# Tuning a minibinder against Bacillus exosporium protein C

The target is exosporium protein C, possibly just one domain of it: MTNITHIIDYQGIQPINKTDATTFTIPNSPNKAILVNIELKIPLKYSHNNRIELITTIGFKSVTNRSQLFVRIFRNDIDIFNTQVSIGSTDYKQYSVETFQTIDKNVSSGIHEYTLTVENLTSDASADVIGPLSFSGLAIGQVYNSY

The starting design is a 66-residue minibinder: VTVVIIPDTAEELLAKFQEVLAEARALRRETGATVSMAIGPNPDADDDGRPRIAIVVTLRPPRRRR

This is the structural model for those sequences.
Amino acid sequence: MTNITHIIDYQGIQPINKTDATTFTIPNSPNKAILVNIELKIPLKYSHNNRIELITTIGFKSVTNRSQLFVRIFRNDIDIFNTQVSIGSTDYKQYSVETFQTIDKNVSSGIHEYTLTVENLTSDASADVIGPLSFSGLAIGQVYNSY
Amino acid sequence: VTVVIIPDTAEELLAKFQEVLAEARALRRETGATVSMAIGPNPDADDDGRPRIAIVVTLRPPRRRR
Repeated sequence: MTNITHIIDYQGIQPINKTDATTFTIPNSPNKAILVNIELKIPLKYSHNNRIELITTIGFKSVTNRSQLFVRIFRNDIDIFNTQVSIGSTDYKQYSVETFQTIDKNVSSGIHEYTLTVENLTSDASADVIGPLSFSGLAIGQVYNSY
Repeated sequence: VTVVIIPDTAEELLAKFQEVLAEARALRRETGATVSMAIGPNPDADDDGRPRIAIVVTLRPPRRRR
């Protein structure tokens, strides 16, 4: 009897591989922007018996004042991970690249959407997503193999 | 397959992303394809005042060997 780790599914996208490759104004709360949406499929045999490793990299640029940015990852409509990023003014830390990792666990079978969002919590400030931008999900499960 | 969708303005991007996502979900129901989508660079957005951002959509075809 062998306990074998299987890659269940993988999806990854890197639409922007360089800084200053685009300009996208981050909306102020309560509005948020969807940056990436990926889909992962969990077969029935791995239902509630899996791990999903999620990794994202986002490049930000401060435009006006200092911003407190709120970054979230959703599974379907459920906030499974959030964090905040402080980004400076033109004189200090105007550019920031952030990489986040989280692990989702024990997801039901079916197709699930993982959504990366951002919003600016500071009403009198502005910041942009300028690249790089990537988001990937790796679903892993274990089964006993009697072969 | 990758499709690039260019909104008319940056302000319309939020609404357009939702529209494209809804169409992607419908395509998944009809064909079984899975979809990745993200904001991305606009290849035509330099001097024209068009938005410098696009929606990039990547389709993964369904498995036919079930």

The site is mostly β-strand, with adjoining loops. The binder's strand 2 pairs, backbone to backbone, with target Leu35 and Asn37, while helix 1 and strand 3 add side-chain contacts. The target offers hydrophobic surface around Phe24, Ile34 and Val36, and negative charge at Asp9, Glu39 and Glu113.

Every structure and effect below comes from a computed prediction of the interface, not from measurement. Each candidate is made from, and compared with, the current lead, initially the starting design.

## Candidate 1

The prediction for p.Arg28Leu is that it makes the design bind worse. In helix 1, Arg28 forms salt bridges with target Glu39 and Glu113 and rests against target Ile111. With leucine, the binder cannot be placed reliably, plausibly because those acids lose a positive partner. Arg28 stays.

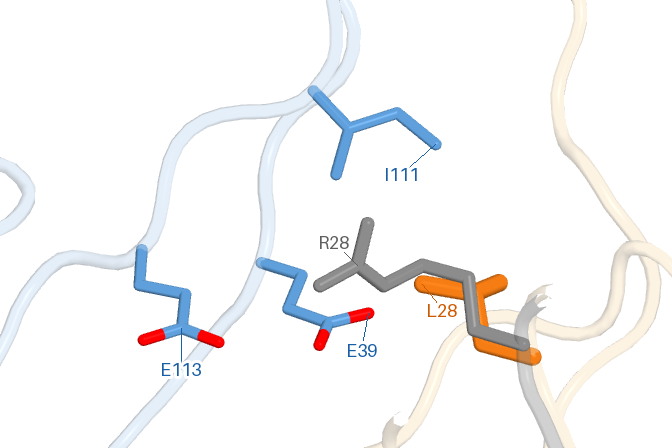
The p.Arg28Leu change overlaid on the earlier pose, with the old side chain gray, the new one orange, and target Glu39, Ile111 and Glu113 blue. Only one of the repeated predictions is pictured each time, with dashes for its possible hydrogen bonds; the text follows the consensus of the predictions, so the two can differ.

## Candidate 2

What p.Arg60Leu produces is essentially unaltered predicted binding. Arg60, on strand 3, pairs with target Asp9 and leans on target Gln11, whereas leucine only grazes Gln11. Binder Pro51 gains contact with target Ala21 and Thr22, so the salt bridge may be either dispensable or compensated for. The change is not kept.

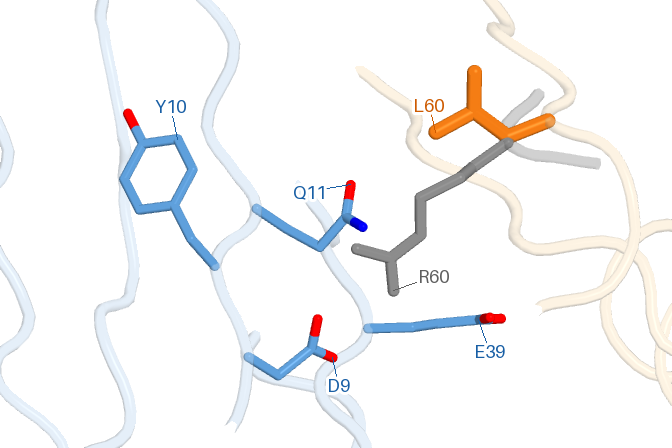
The p.Arg60Leu change beside target Asp9, Tyr10, Gln11 and Glu39.

## Candidate 3

Should p.Arg28Leu/p.Ile39Met be adopted, the target is expected to be held more weakly. Besides removing Arg28's charge, this replaces a strand 2 isoleucine nestled among target Phe24, Leu35, Val129 and Leu133. No dependable pose emerges, but p.Arg28Leu does that alone, so methionine's effect is unknown. Both changes are dropped.

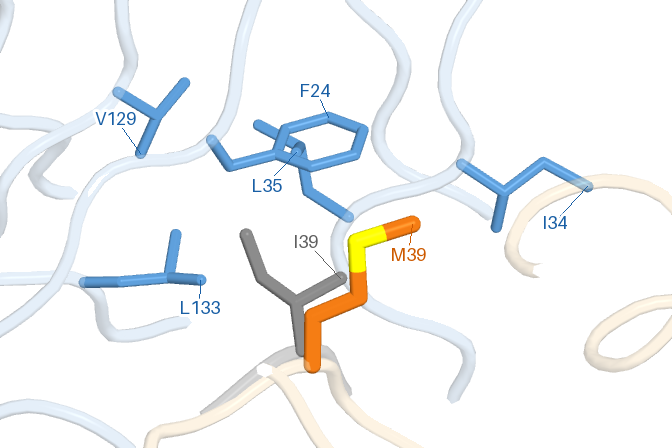
The p.Ile39Met change among target Phe24, Ile34, Leu35, Val129 and Leu133.

## Candidate 4

If p.Arg28Met were made, binding would probably be compromised, according to the model. Methionine is longer and more flexible than leucine, yet the binder's placement is again uncertain. Neither can form salt bridges with target Glu39 and Glu113, which suggests that hydrophobic contact is not enough here. The current lead stands.

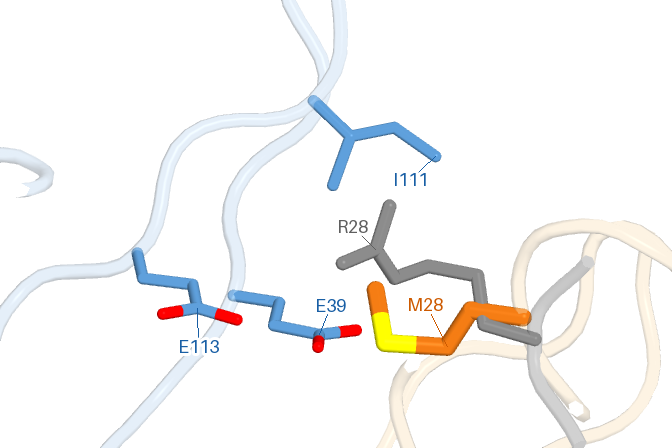
The p.Arg28Met change overlaid on the earlier pose, with target Glu39, Ile111 and Glu113.

## Candidate 5

A note on p.Ala38Thr: it weakens predicted affinity. This strand 2 alanine tucks its methyl group against target Ile13, Pro15 and Val36. Threonine yields no trustworthy pose to inspect, but a larger, partly polar side chain may fit poorly in that hydrophobic space. Ala38 stays.

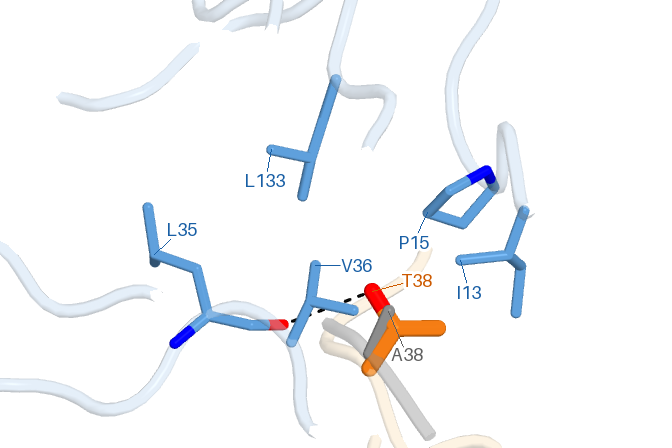
The p.Ala38Thr change with target Ile13, Pro15, Leu35, Val36 and Leu133.

## Candidate 6

The model suggests that p.Phe17Met leaves affinity about where it was. Both side chains reach from helix 1 to target Ile34, so this contact seems not to require an aromatic ring. The current lead keeps Phe17.

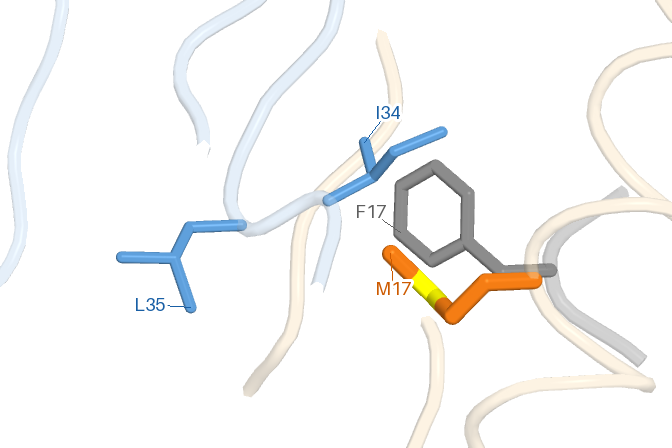
The p.Phe17Met change next to target Ile34 and Leu35.

## Candidate 7

The prediction for p.Met37Thr is that it makes the design bind better. Either residue on strand 2 makes the same backbone hydrogen bond with target Asn37, and binder Ser36 actually loses its hydrogen bond to target Gln11, so the contacts don't explain the gain. Threonine is compact and β-branched, which may steady the pairing strand. This becomes the current lead.

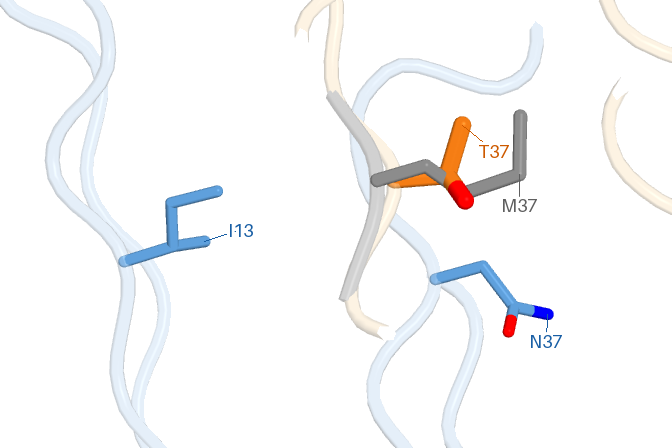
The p.Met37Thr change near target Ile13 and Asn37.

## Candidate 8

What p.Leu14Gln produces is tighter modelled binding. Glutamine keeps leucine's contact from helix 1 to target Ala33 and adds a hydrogen bond to the backbone of target Ile34. That bond, impossible for a leucine side chain, probably helps anchor the helix. Binder Thr34 also picks up target Ile111, and binder Val56 meets target Pro15. Gln14 is carried forward.

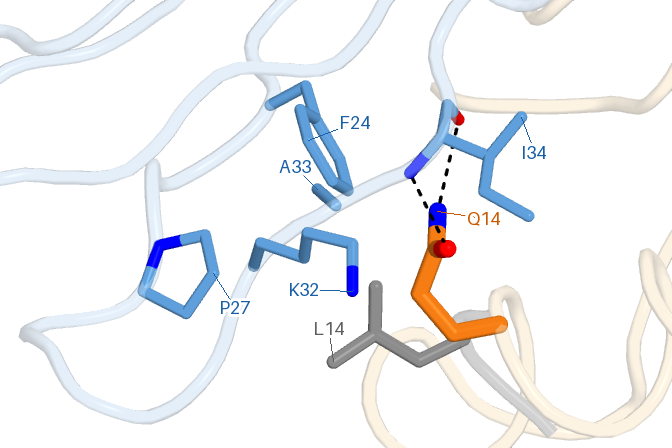
The p.Leu14Gln change with target Phe24, Pro27, Lys32, Ala33 and Ile34.

## Candidate 9

Should p.Val35Ala/p.Ile53Val be adopted, the target is predicted to be held more tightly. On strand 2, alanine preserves valine's backbone hydrogen bond to target Glu39. On strand 3, Val53 still touches target Phe24 but gives up isoleucine's contact with target Thr22. Binder Arg60 gains contact with target Gln11, while binder Val56 leaves target Pro15.

Smaller side chains may let the surfaces settle together, but the contacts give no clear reason, and neither change can be credited alone. Both join the current lead.

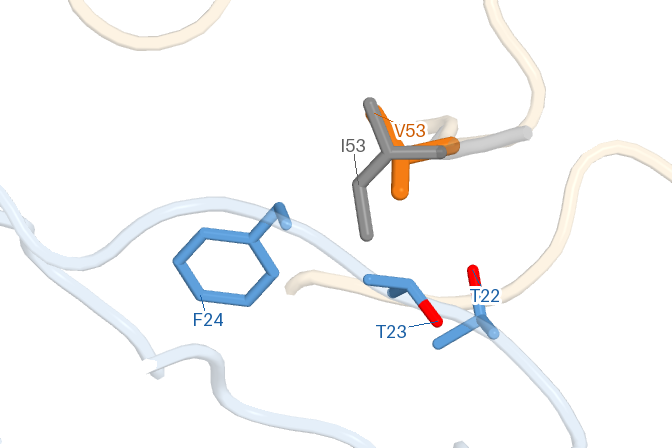
The p.Ile53Val change beside target Thr22, Thr23 and Phe24.

## Candidate 10

If p.Thr34Asp were made, binding would be expected to suffer. Thr34, on strand 2, lies against target Glu39 and Ile111. Aspartate loses that packing and puts a negative charge near the same glutamate, making repulsion a likely cause. New contacts from binder Pro41 and Val56 to target Ile16 and Pro15, respectively, do not make up for it. Thr34 stays.

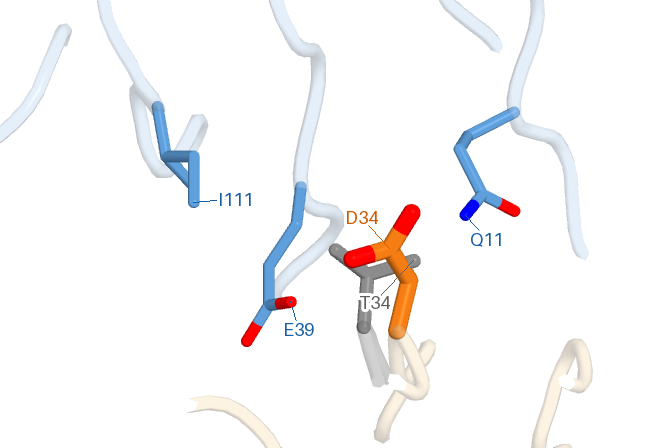
The p.Thr34Asp change with target Gln11, Glu39 and Ile111.

## Candidate 11

A note on p.Arg25Lys/p.Val56Ala: the pair weakens computed affinity. In helix 1, lysine retains the salt bridge to target Glu113 but loses arginine's packing against it. On strand 3, Val56 only brushes target Ile13, and alanine has no consistent target contact. Either loss could matter, even with binder Pro41 now reaching target Ile16. Neither change is kept.

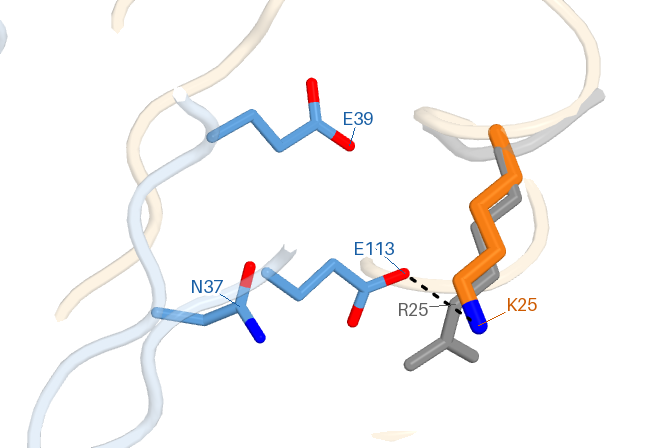
The p.Arg25Lys change near target Asn37, Glu39 and Glu113.

## Candidate 12

The model suggests that p.Ile39Phe leaves affinity lower than before. Phenylalanine keeps isoleucine's contacts with target Phe24 and Leu35, including the backbone bond, and adds target Ile34. The contacts alone therefore don't account for the loss. The ring may be too bulky, or may support strand 2 less well than β-branched isoleucine. Ile39 stays.

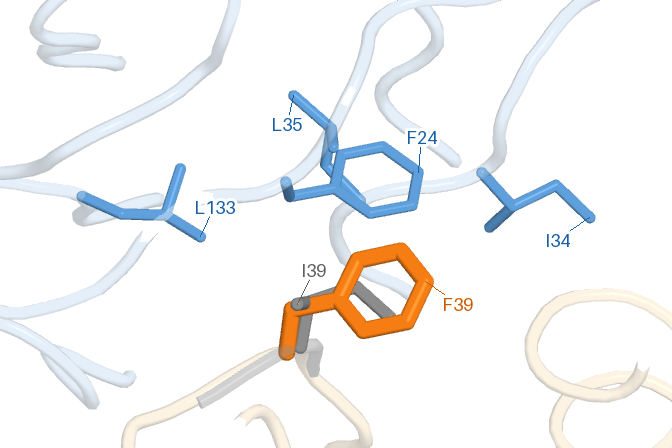
The p.Ile39Phe change among target Phe24, Ile34, Leu35 and Leu133.

## Candidate 13

The prediction for p.Ala35Phe/p.Ser36Asp is that it makes the design bind worse. Phe35 keeps the backbone bond to target Glu39, but its ring adds no contact. Ser36, which in the current lead touches target Ile13 and again hydrogen-bonds to target Gln11, becomes an aspartate that sits against target Gln11, Ile13 and Ile38 without that bond. Binder Arg60 gains a hydrogen bond to the backbone of target Glu39.

A charge beside hydrophobic residues could be costly, as could the extra bulk on strand 2, and the two cannot be separated. Both changes are dropped.

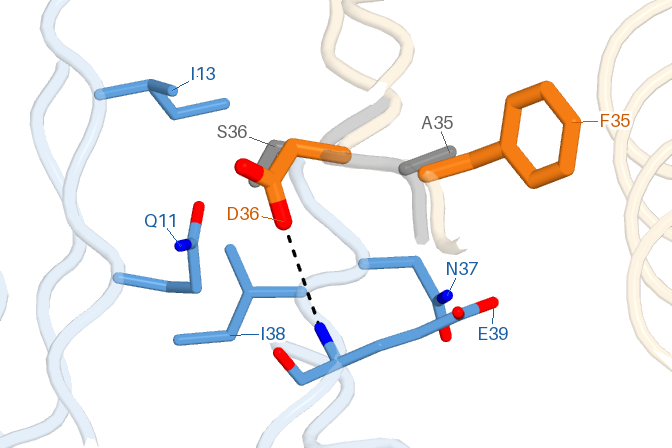
The p.Ala35Phe/p.Ser36Asp changes with target Gln11, Ile13, Asn37, Ile38 and Glu39.

## Candidate 14

What p.Arg60Lys produces is much the same predicted binding. Lysine maintains the salt bridge to target Asp9 and the hydrogen bond to the backbone of target Tyr10, but loses contact with target Gln11. Binder Thr34 now hydrogen-bonds to that glutamine, and binder Ala35 pairs backbones with target Glu39. With leucine also tolerated, position 60 looks permissive. The current lead is unchanged.

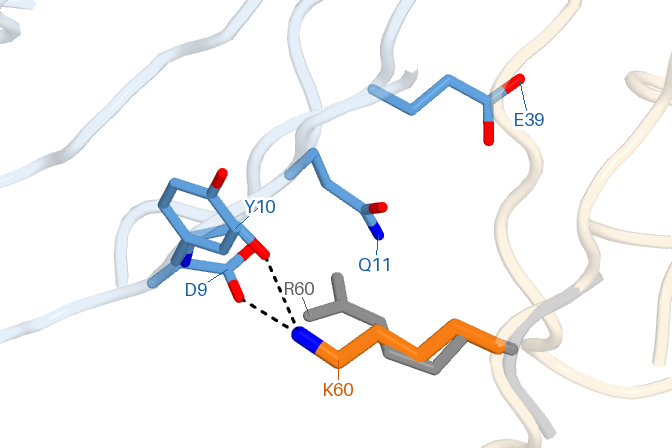
The p.Arg60Lys change beside target Asp9, Tyr10, Gln11 and Glu39.

## Candidate 15

If p.Thr37Phe were made, predicted binding would be severely compromised. The backbone bond to target Asn37 survives, and the ring now lies against that residue. However, binder Leu21 loses its own contact with target Asn37, and binder Arg25 stops packing against target Glu113, although binder Val56 regains target Pro15. The ring may be crowding helix 1 away, consistent with compact threonine also outperforming methionine. Thr37 stays.

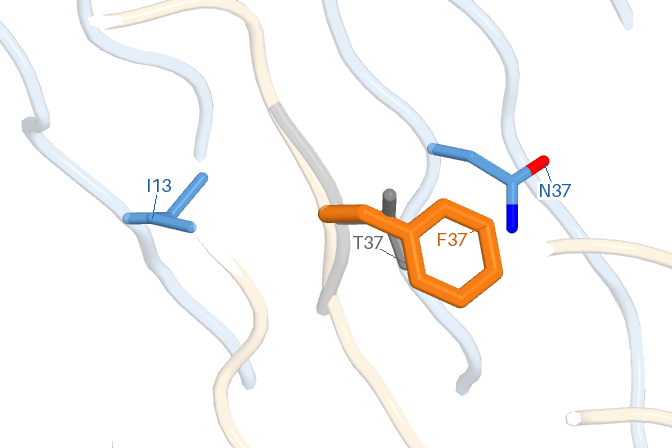
The p.Thr37Phe change near target Ile13 and Asn37.

## Candidate 16

The model suggests that p.Thr34Glu/p.Ile39Phe leaves affinity far lower than before. Glu34 gives up threonine's packing against target Glu39 and Ile111 and approaches another acid, target Asp9. Phe39 again adds target Ile34 to isoleucine's contacts. Binder Pro41 gains target Ile16, and binder Arg63 forms a salt bridge with target Asp9, without rescuing the design.

Since p.Ile39Phe alone costs less, glutamate appears to add a penalty, plausibly through repulsion, as with aspartate. Neither change is kept.

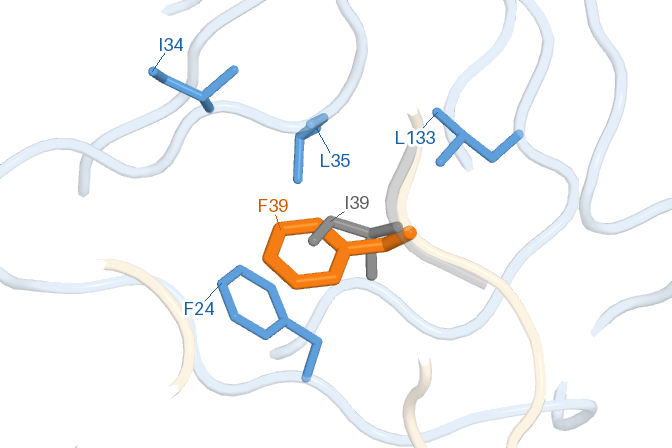
The p.Ile39Phe change in this pair, with target Phe24, Ile34, Leu35 and Leu133.

## The final design

The best design is candidate 9, carrying p.Leu14Gln/p.Val35Ala/p.Met37Thr/p.Ile53Val: VTVVIIPDTAEELQAKFQEVLAEARALRRETGATASTAIGPNPDADDDGRPRVAIVVTLRPPRRRR

It is predicted to bind far better than the starting design, and its interface is modelled with confidence.

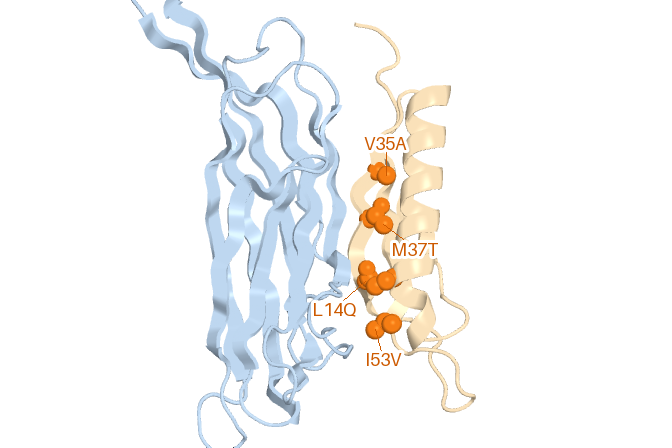
The final complex, with the target pale blue, the binder pale orange, and side chains that differ from the start as orange spheres.

## What this target wants

The predictions favor a binder strand whose backbone bonds to target Leu35, Asn37 and Glu39 and whose side chains are modest in size. On the binder, that means threonine at 37, a tiny alanine at 38, and isoleucine at 39 against target Phe24 and Leu35. Binder Ala35 and Val53 are favored as a pair.

From the helix, they favor Arg28 bridging target Glu39 and Glu113, and Gln14 bonding to the backbone of target Ile34. Binder Arg25 and Ser36 are sensible to keep, though neither is tested alone. There is more freedom at binder position 17, which accepts methionine, and at 60, which accepts leucine or lysine.

The binder changes to avoid are a neutral hydrophobic residue at 28, an acid at 34, threonine at 38, and phenylalanine at 37 or 39. Those rings add contacts yet lower predicted affinity, so fit along the paired strand appears to matter more than extra bulk.